Client: The target is a YD repeat protein from Leptotrichiaceae, possibly just one domain: MSEYLSDKPKKLIIKDKNGNIKNYQEFEHNNNGDPIYYKKVENERTTVELTYEYEYDEIGRKKVTKIADLITDNITIMEYEY

The starting antibody Fv is: VH: QVQLQESGPGLVAPSQSLSITCTVSGFSLSLYDVNWVRQPPGKGLEWLGMIGPFDYKAYNSALKSRLSISKDNSKSQVFLKMNSLHTDDTARYYCARDQGAALDYWGQGTTLTVSS VL: DIVLTQSPASLSASVGETVTITCRASGNVDDFLAWYQQKQGKSPQLLVYYADDLEDGVPSRFSGSGSGTQYSLKINSLQPDDFGSYYCQHQYDPPFTFGGGTKLEIK

Where does it sit?

Consultant: Mostly on the target's strands. Numbering is sequential along each chain, and residues without VH or VL belong to the target. VH covers Leu12, Phe27, Tyr38, Val48, Leu50 and Tyr52, and forms a salt bridge with Lys40. VL meets a more polar patch: Lys22, Asn23, Glu42, Asn43 and Arg45. Every structure and outcome here is computed, not measured.

Client: What does VL Tyr92Trp do?

Consultant: It comes out ahead in the prediction and becomes the parent sequence. The tyrosine packs against Arg45 and hydrogen-bonds to it through the backbone. Tryptophan keeps only the packing, but its broader ring probably suits arginine's flat, charged group.

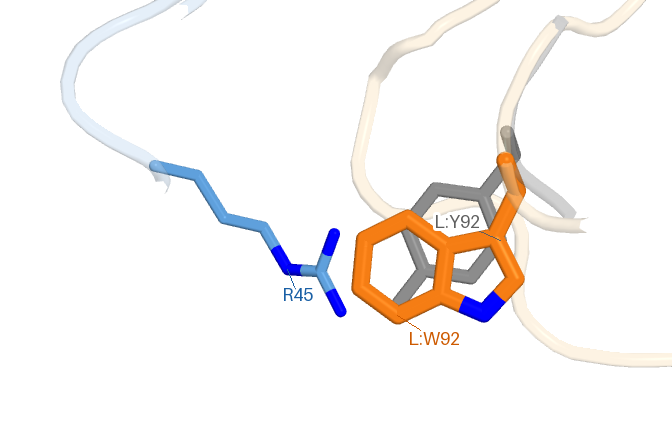
VL Tyr92Trp beside Arg45, with the old side chain gray, the new one orange and the target blue. The close-ups each come from a single predicted structure, whose polar contacts are dashed; the text goes by what most predictions agree on, which may be fewer bonds.

Client: And VH Phe54Pro + VL Asp93Arg?

Consultant: The pair is predicted to bind more tightly, so both carry forward. Proline retains phenylalanine's contacts with Pro35, Tyr38 and Tyr52, though not Phe27. VL Arg93 reaches Ile71, where the aspartate had no lasting partner, and VL Asp30 now lies against Arg45. This variant cannot apportion the credit.

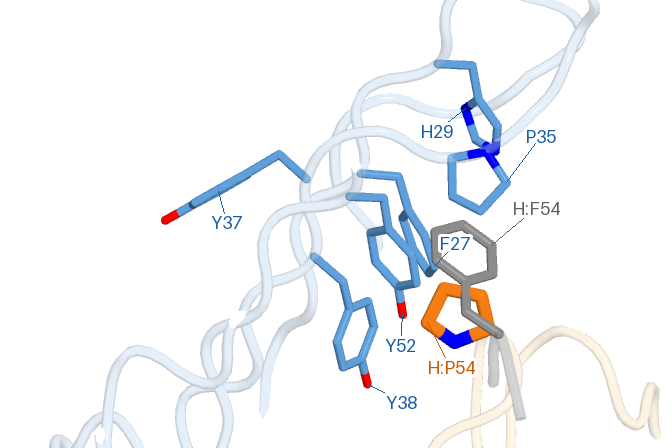
VH Phe54Pro among Phe27, His29, Pro35, Tyr37, Tyr38 and Tyr52.

Client: What about VH Pro53Glu?

Consultant: It falls far behind in the prediction. The proline rests on Tyr38, while the variant has no reliable pose. A flexible, charged side chain probably fits this aromatic surface poorly.

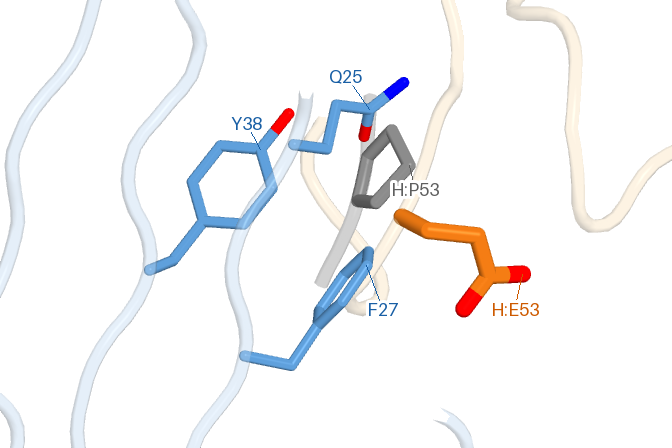
VH Pro53Glu with Gln25, Phe27 and Tyr38.

Client: How does VL Asp30Trp fare?

Consultant: It is predicted to be very harmful. The aspartate lies against Arg45 and pairs with its charge. With tryptophan the complex cannot be placed confidently, perhaps because the ring is too bulky.

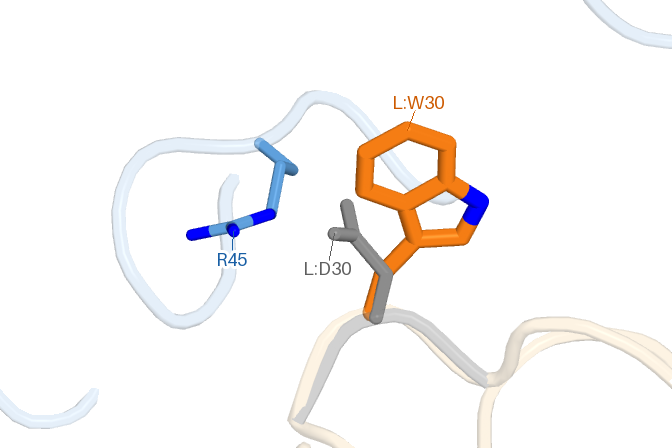
VL Asp30Trp near Arg45, with the variant laid onto the earlier pose.

Client: And VH Pro53Trp?

Consultant: The variant is predicted to bind much more weakly, and its pose is uncertain. Since glutamate and tryptophan both fare badly, proline's compact shape against Tyr38, or its hold on the loop, seems to matter.

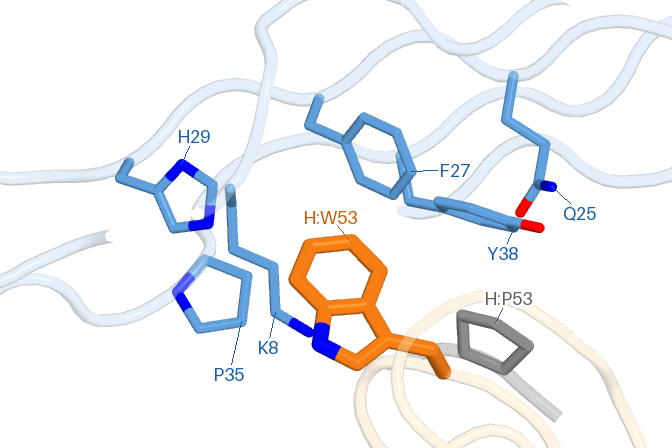
VH Pro53Trp with Lys8, Gln25, Phe27, His29, Pro35 and Tyr38.

Client: What happens with VL Trp92Ile?

Consultant: The prediction puts it far behind, with no dependable pose. Isoleucine is hydrophobic too, but its branched shape presumably cannot replace a flat ring against Arg45.

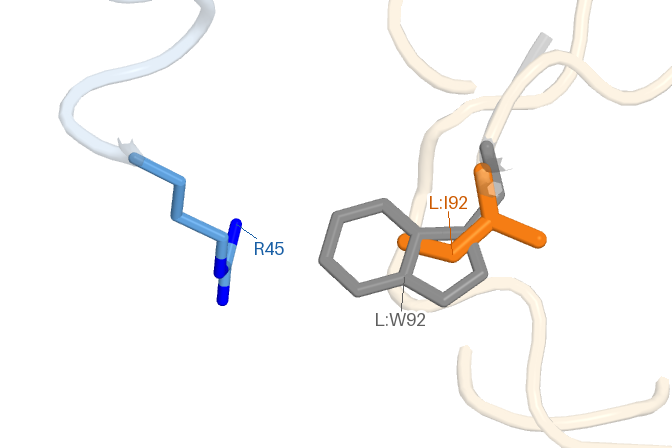
VL Trp92Ile beside Arg45.

Client: What about VH Asp98Gly?

Consultant: This swap is predicted to be helpful and joins the parent sequence. The aspartate sits near the like-charged Glu42; glycine makes no stable contact, so relief of repulsion is the likely benefit. VL Tyr50 gains a hydrogen bond to Asn23, while packing is lost between VH Tyr32 and Ile14, VL Asp30 and Arg45, and VL Tyr49 and Lys22.

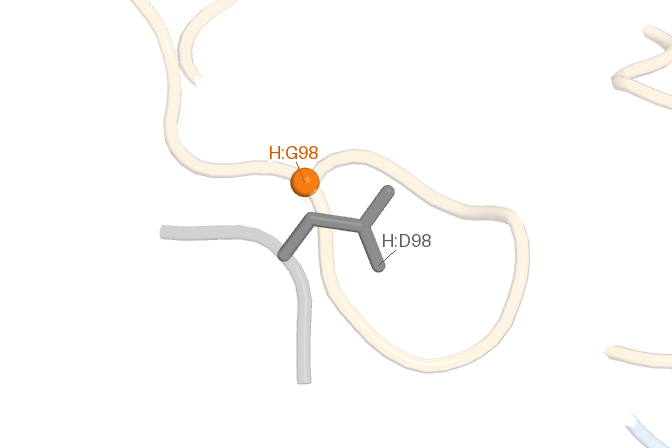
VH Asp98Gly, with no target residue close enough to draw.

Client: And VL Asp30Glu?

Consultant: It is predicted to be harmless, without gain, so aspartate stays. The longer glutamate preserves the Arg45 salt bridge and adds packing, to no evident advantage.

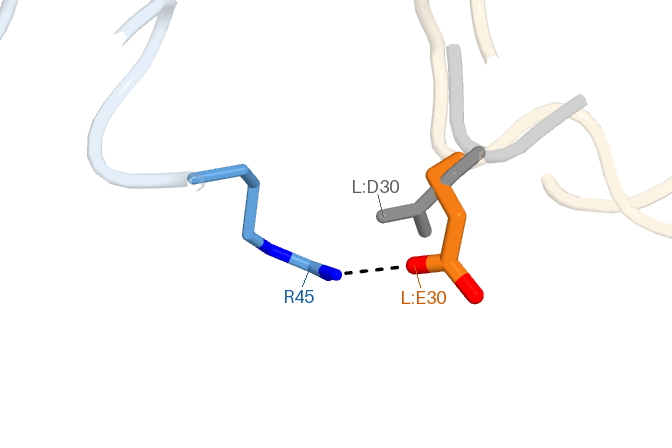
VL Asp30Glu beside Arg45.

Client: How about VL Trp92Ala?

Consultant: It comes out behind in the prediction. Alanine gives up the packing on Arg45, and VL Arg93 leaves Ile71. New contacts elsewhere, including VH Gln99 with Asn23, apparently do not compensate. This again suggests that an aromatic ring belongs here.

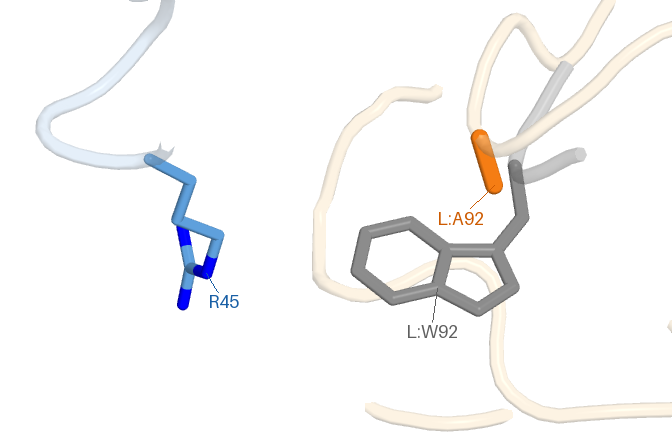
VL Trp92Ala beside Arg45.

Client: What does VL Arg93Ala do?

Consultant: Weaker binding is predicted. Alanine seems too short to reach Ile71 as arginine does, and the variant trails even though VL Tyr50 picks up contacts with Lys22 and the Asn43 backbone.

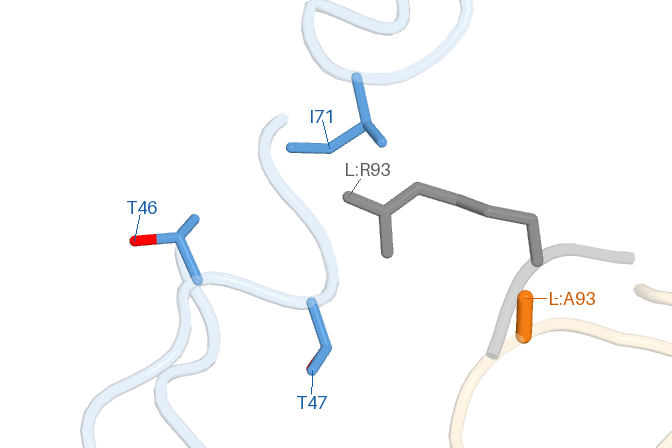
VL Arg93Ala with Thr46, Thr47 and Ile71.

Client: And VL Arg93Tyr?

Consultant: That is predicted to be harmful. Tyrosine keeps Ile71, adds packing on Thr47 and hydrogen-bonds to the Thr46 backbone, so the contacts do not explain the loss. Arginine's charge or flexibility may matter beyond its reach.

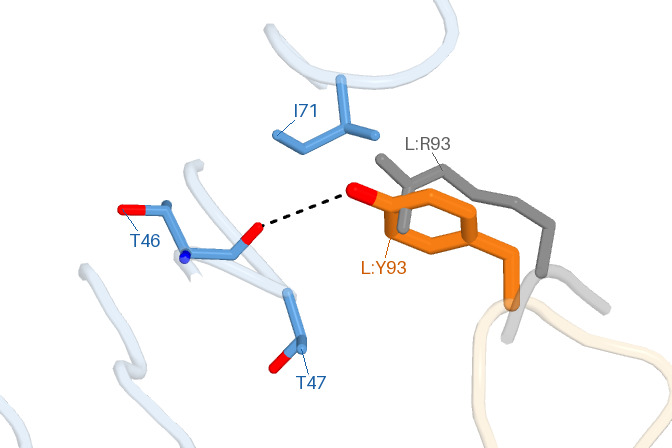
VL Arg93Tyr with Thr46, Thr47 and Ile71.

Client: What about VL Asp30Val?

Consultant: It comes out level in the prediction and is not adopted. Valine trades the Arg45 salt bridge for packing on the same residue. Taken with glutamate and tryptophan, this suggests that modest size matters more here than charge.

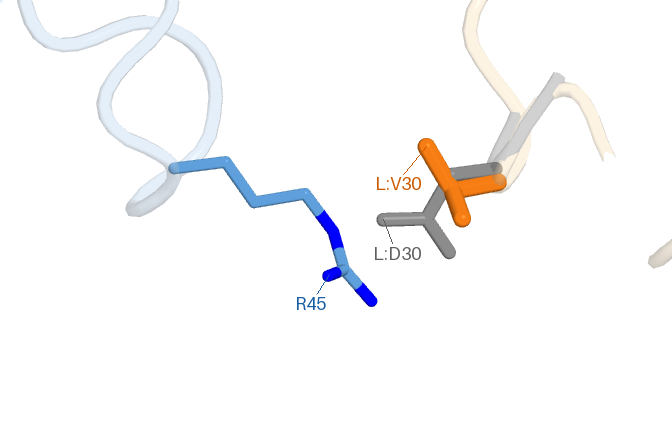
VL Asp30Val beside Arg45.

Client: And VH Ala101Thr + VL Tyr50Trp?

Consultant: Together they are predicted to bind more weakly. VH Thr101 touches Lys22 but lacks alanine's backbone hydrogen bond to Glu42. VL Trp50 keeps Asn43 and adds packing on Lys22 and Glu42, but loses tyrosine's hydrogen bond to Asn23. Trading hydrogen bonds for bulk may suit this polar patch poorly, though neither swap can be blamed alone.

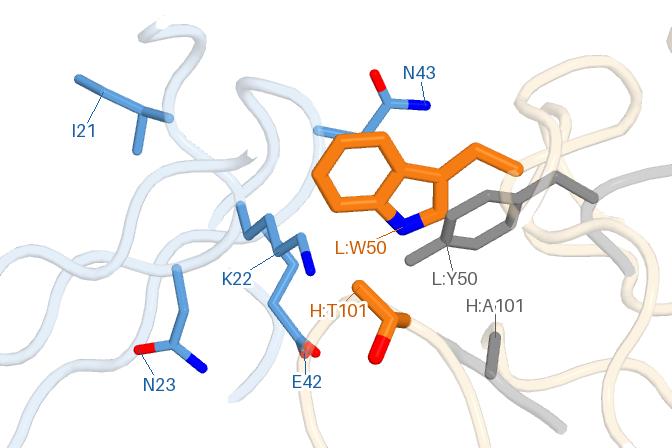
VL Tyr50Trp + VH Ala101Thr with Ile21, Lys22, Asn23, Glu42 and Asn43.

Client: How does VH Gly100Ile fare?

Consultant: The prediction is essentially unchanged, so glycine stays. Glycine only grazes Glu42, and isoleucine merely brushes Glu42 and Asn23. Small gains around VH Gln99 and VL Tyr50 may be offset by VL Arg93 losing Ile71.

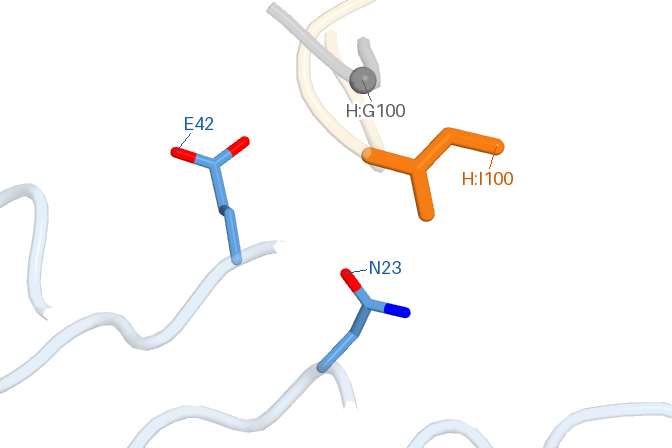
VH Gly100Ile with Asn23 and Glu42.

Client: What about VH Tyr56Phe + VL Arg93Asp?

Consultant: The pair is predicted to be very harmful, leaving no trustworthy pose. In the parent sequence, VH Tyr56 covers Val48 and Leu50, and VL Arg93 meets Ile71. One swap removes a hydroxyl and the other reverses a charge. Other replacements for that arginine also lose ground, but the separate effects here are unknown.

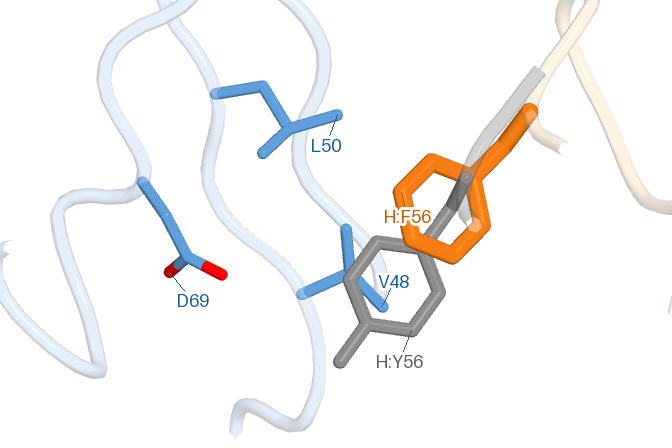
VH Tyr56Phe with Val48, Leu50 and Asp69.

Client: And VL Phe32Leu?

Consultant: It comes out ahead in the prediction and is kept. Phenylalanine touches Glu42, Asn43, Arg45 and Thr47; leucine touches only Glu42. Meanwhile VH Gln99 gains a hydrogen bond to Asn23, VH Ala101 settles against Glu42, and VL Asp30 against Arg45. The smaller side chain may let its neighbours fit more closely.

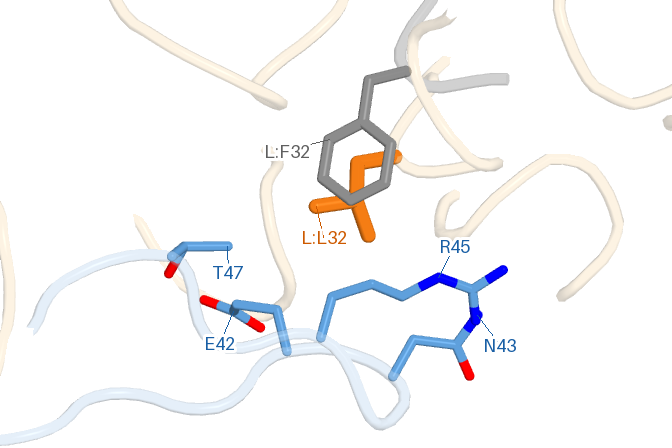
VL Phe32Leu with Glu42, Asn43, Arg45 and Thr47.

Client: Which design is best overall?

Consultant: The one carrying VH Phe54Pro + VH Asp98Gly + VL Phe32Leu + VL Tyr92Trp + VL Asp93Arg. It comes out far ahead of the start in the prediction, with a confidently modelled interface: VH: QVQLQESGPGLVAPSQSLSITCTVSGFSLSLYDVNWVRQPPGKGLEWLGMIGPPDYKAYNSALKSRLSISKDNSKSQVFLKMNSLHTDDTARYYCARGQGAALDYWGQGTTLTVSS VL: DIVLTQSPASLSASVGETVTITCRASGNVDDLLAWYQQKQGKSPQLLVYYADDLEDGVPSRFSGSGSGTQYSLKINSLQPDDFGSYYCQHQWRPPFTFGGGTKLEIK

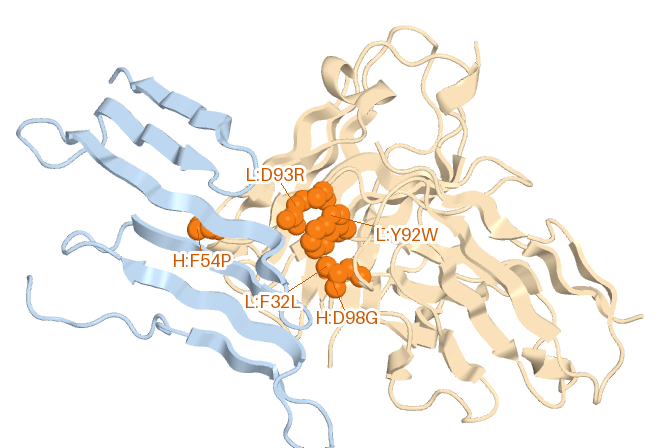
The final complex, with the target pale blue, the binder pale orange and the changed side chains as orange spheres.

Client: So what does this target want from a binder?

Consultant: The predictions favor compact residues on its aromatic patch: VH Pro53 against Phe27 and Tyr38, with VH Pro54 alongside, although that swap appears only in a pair. Around them, VH Leu31 and VH Tyr56 cover hydrophobic residues, and VH Asp33 pairs with Lys40.

At Arg45 they favor a broad aromatic ring at VL 92 and a modest side chain, acidic or not, at VL 30. Arginine is preferred at VL 93, beside Ile71. The polar patch takes hydrogen bonds from VL Tyr50, VH Gln99 and the VH Ala101 backbone, with leucine preferred to phenylalanine at VL 32 and glycine to aspartate at VH 98.

They argue against an acid at VH 98 near Glu42, charge or bulk at VH 53, a large ring at VL 30, and losing the ring at VL 92. Extra contacts alone do not ensure tighter predicted binding.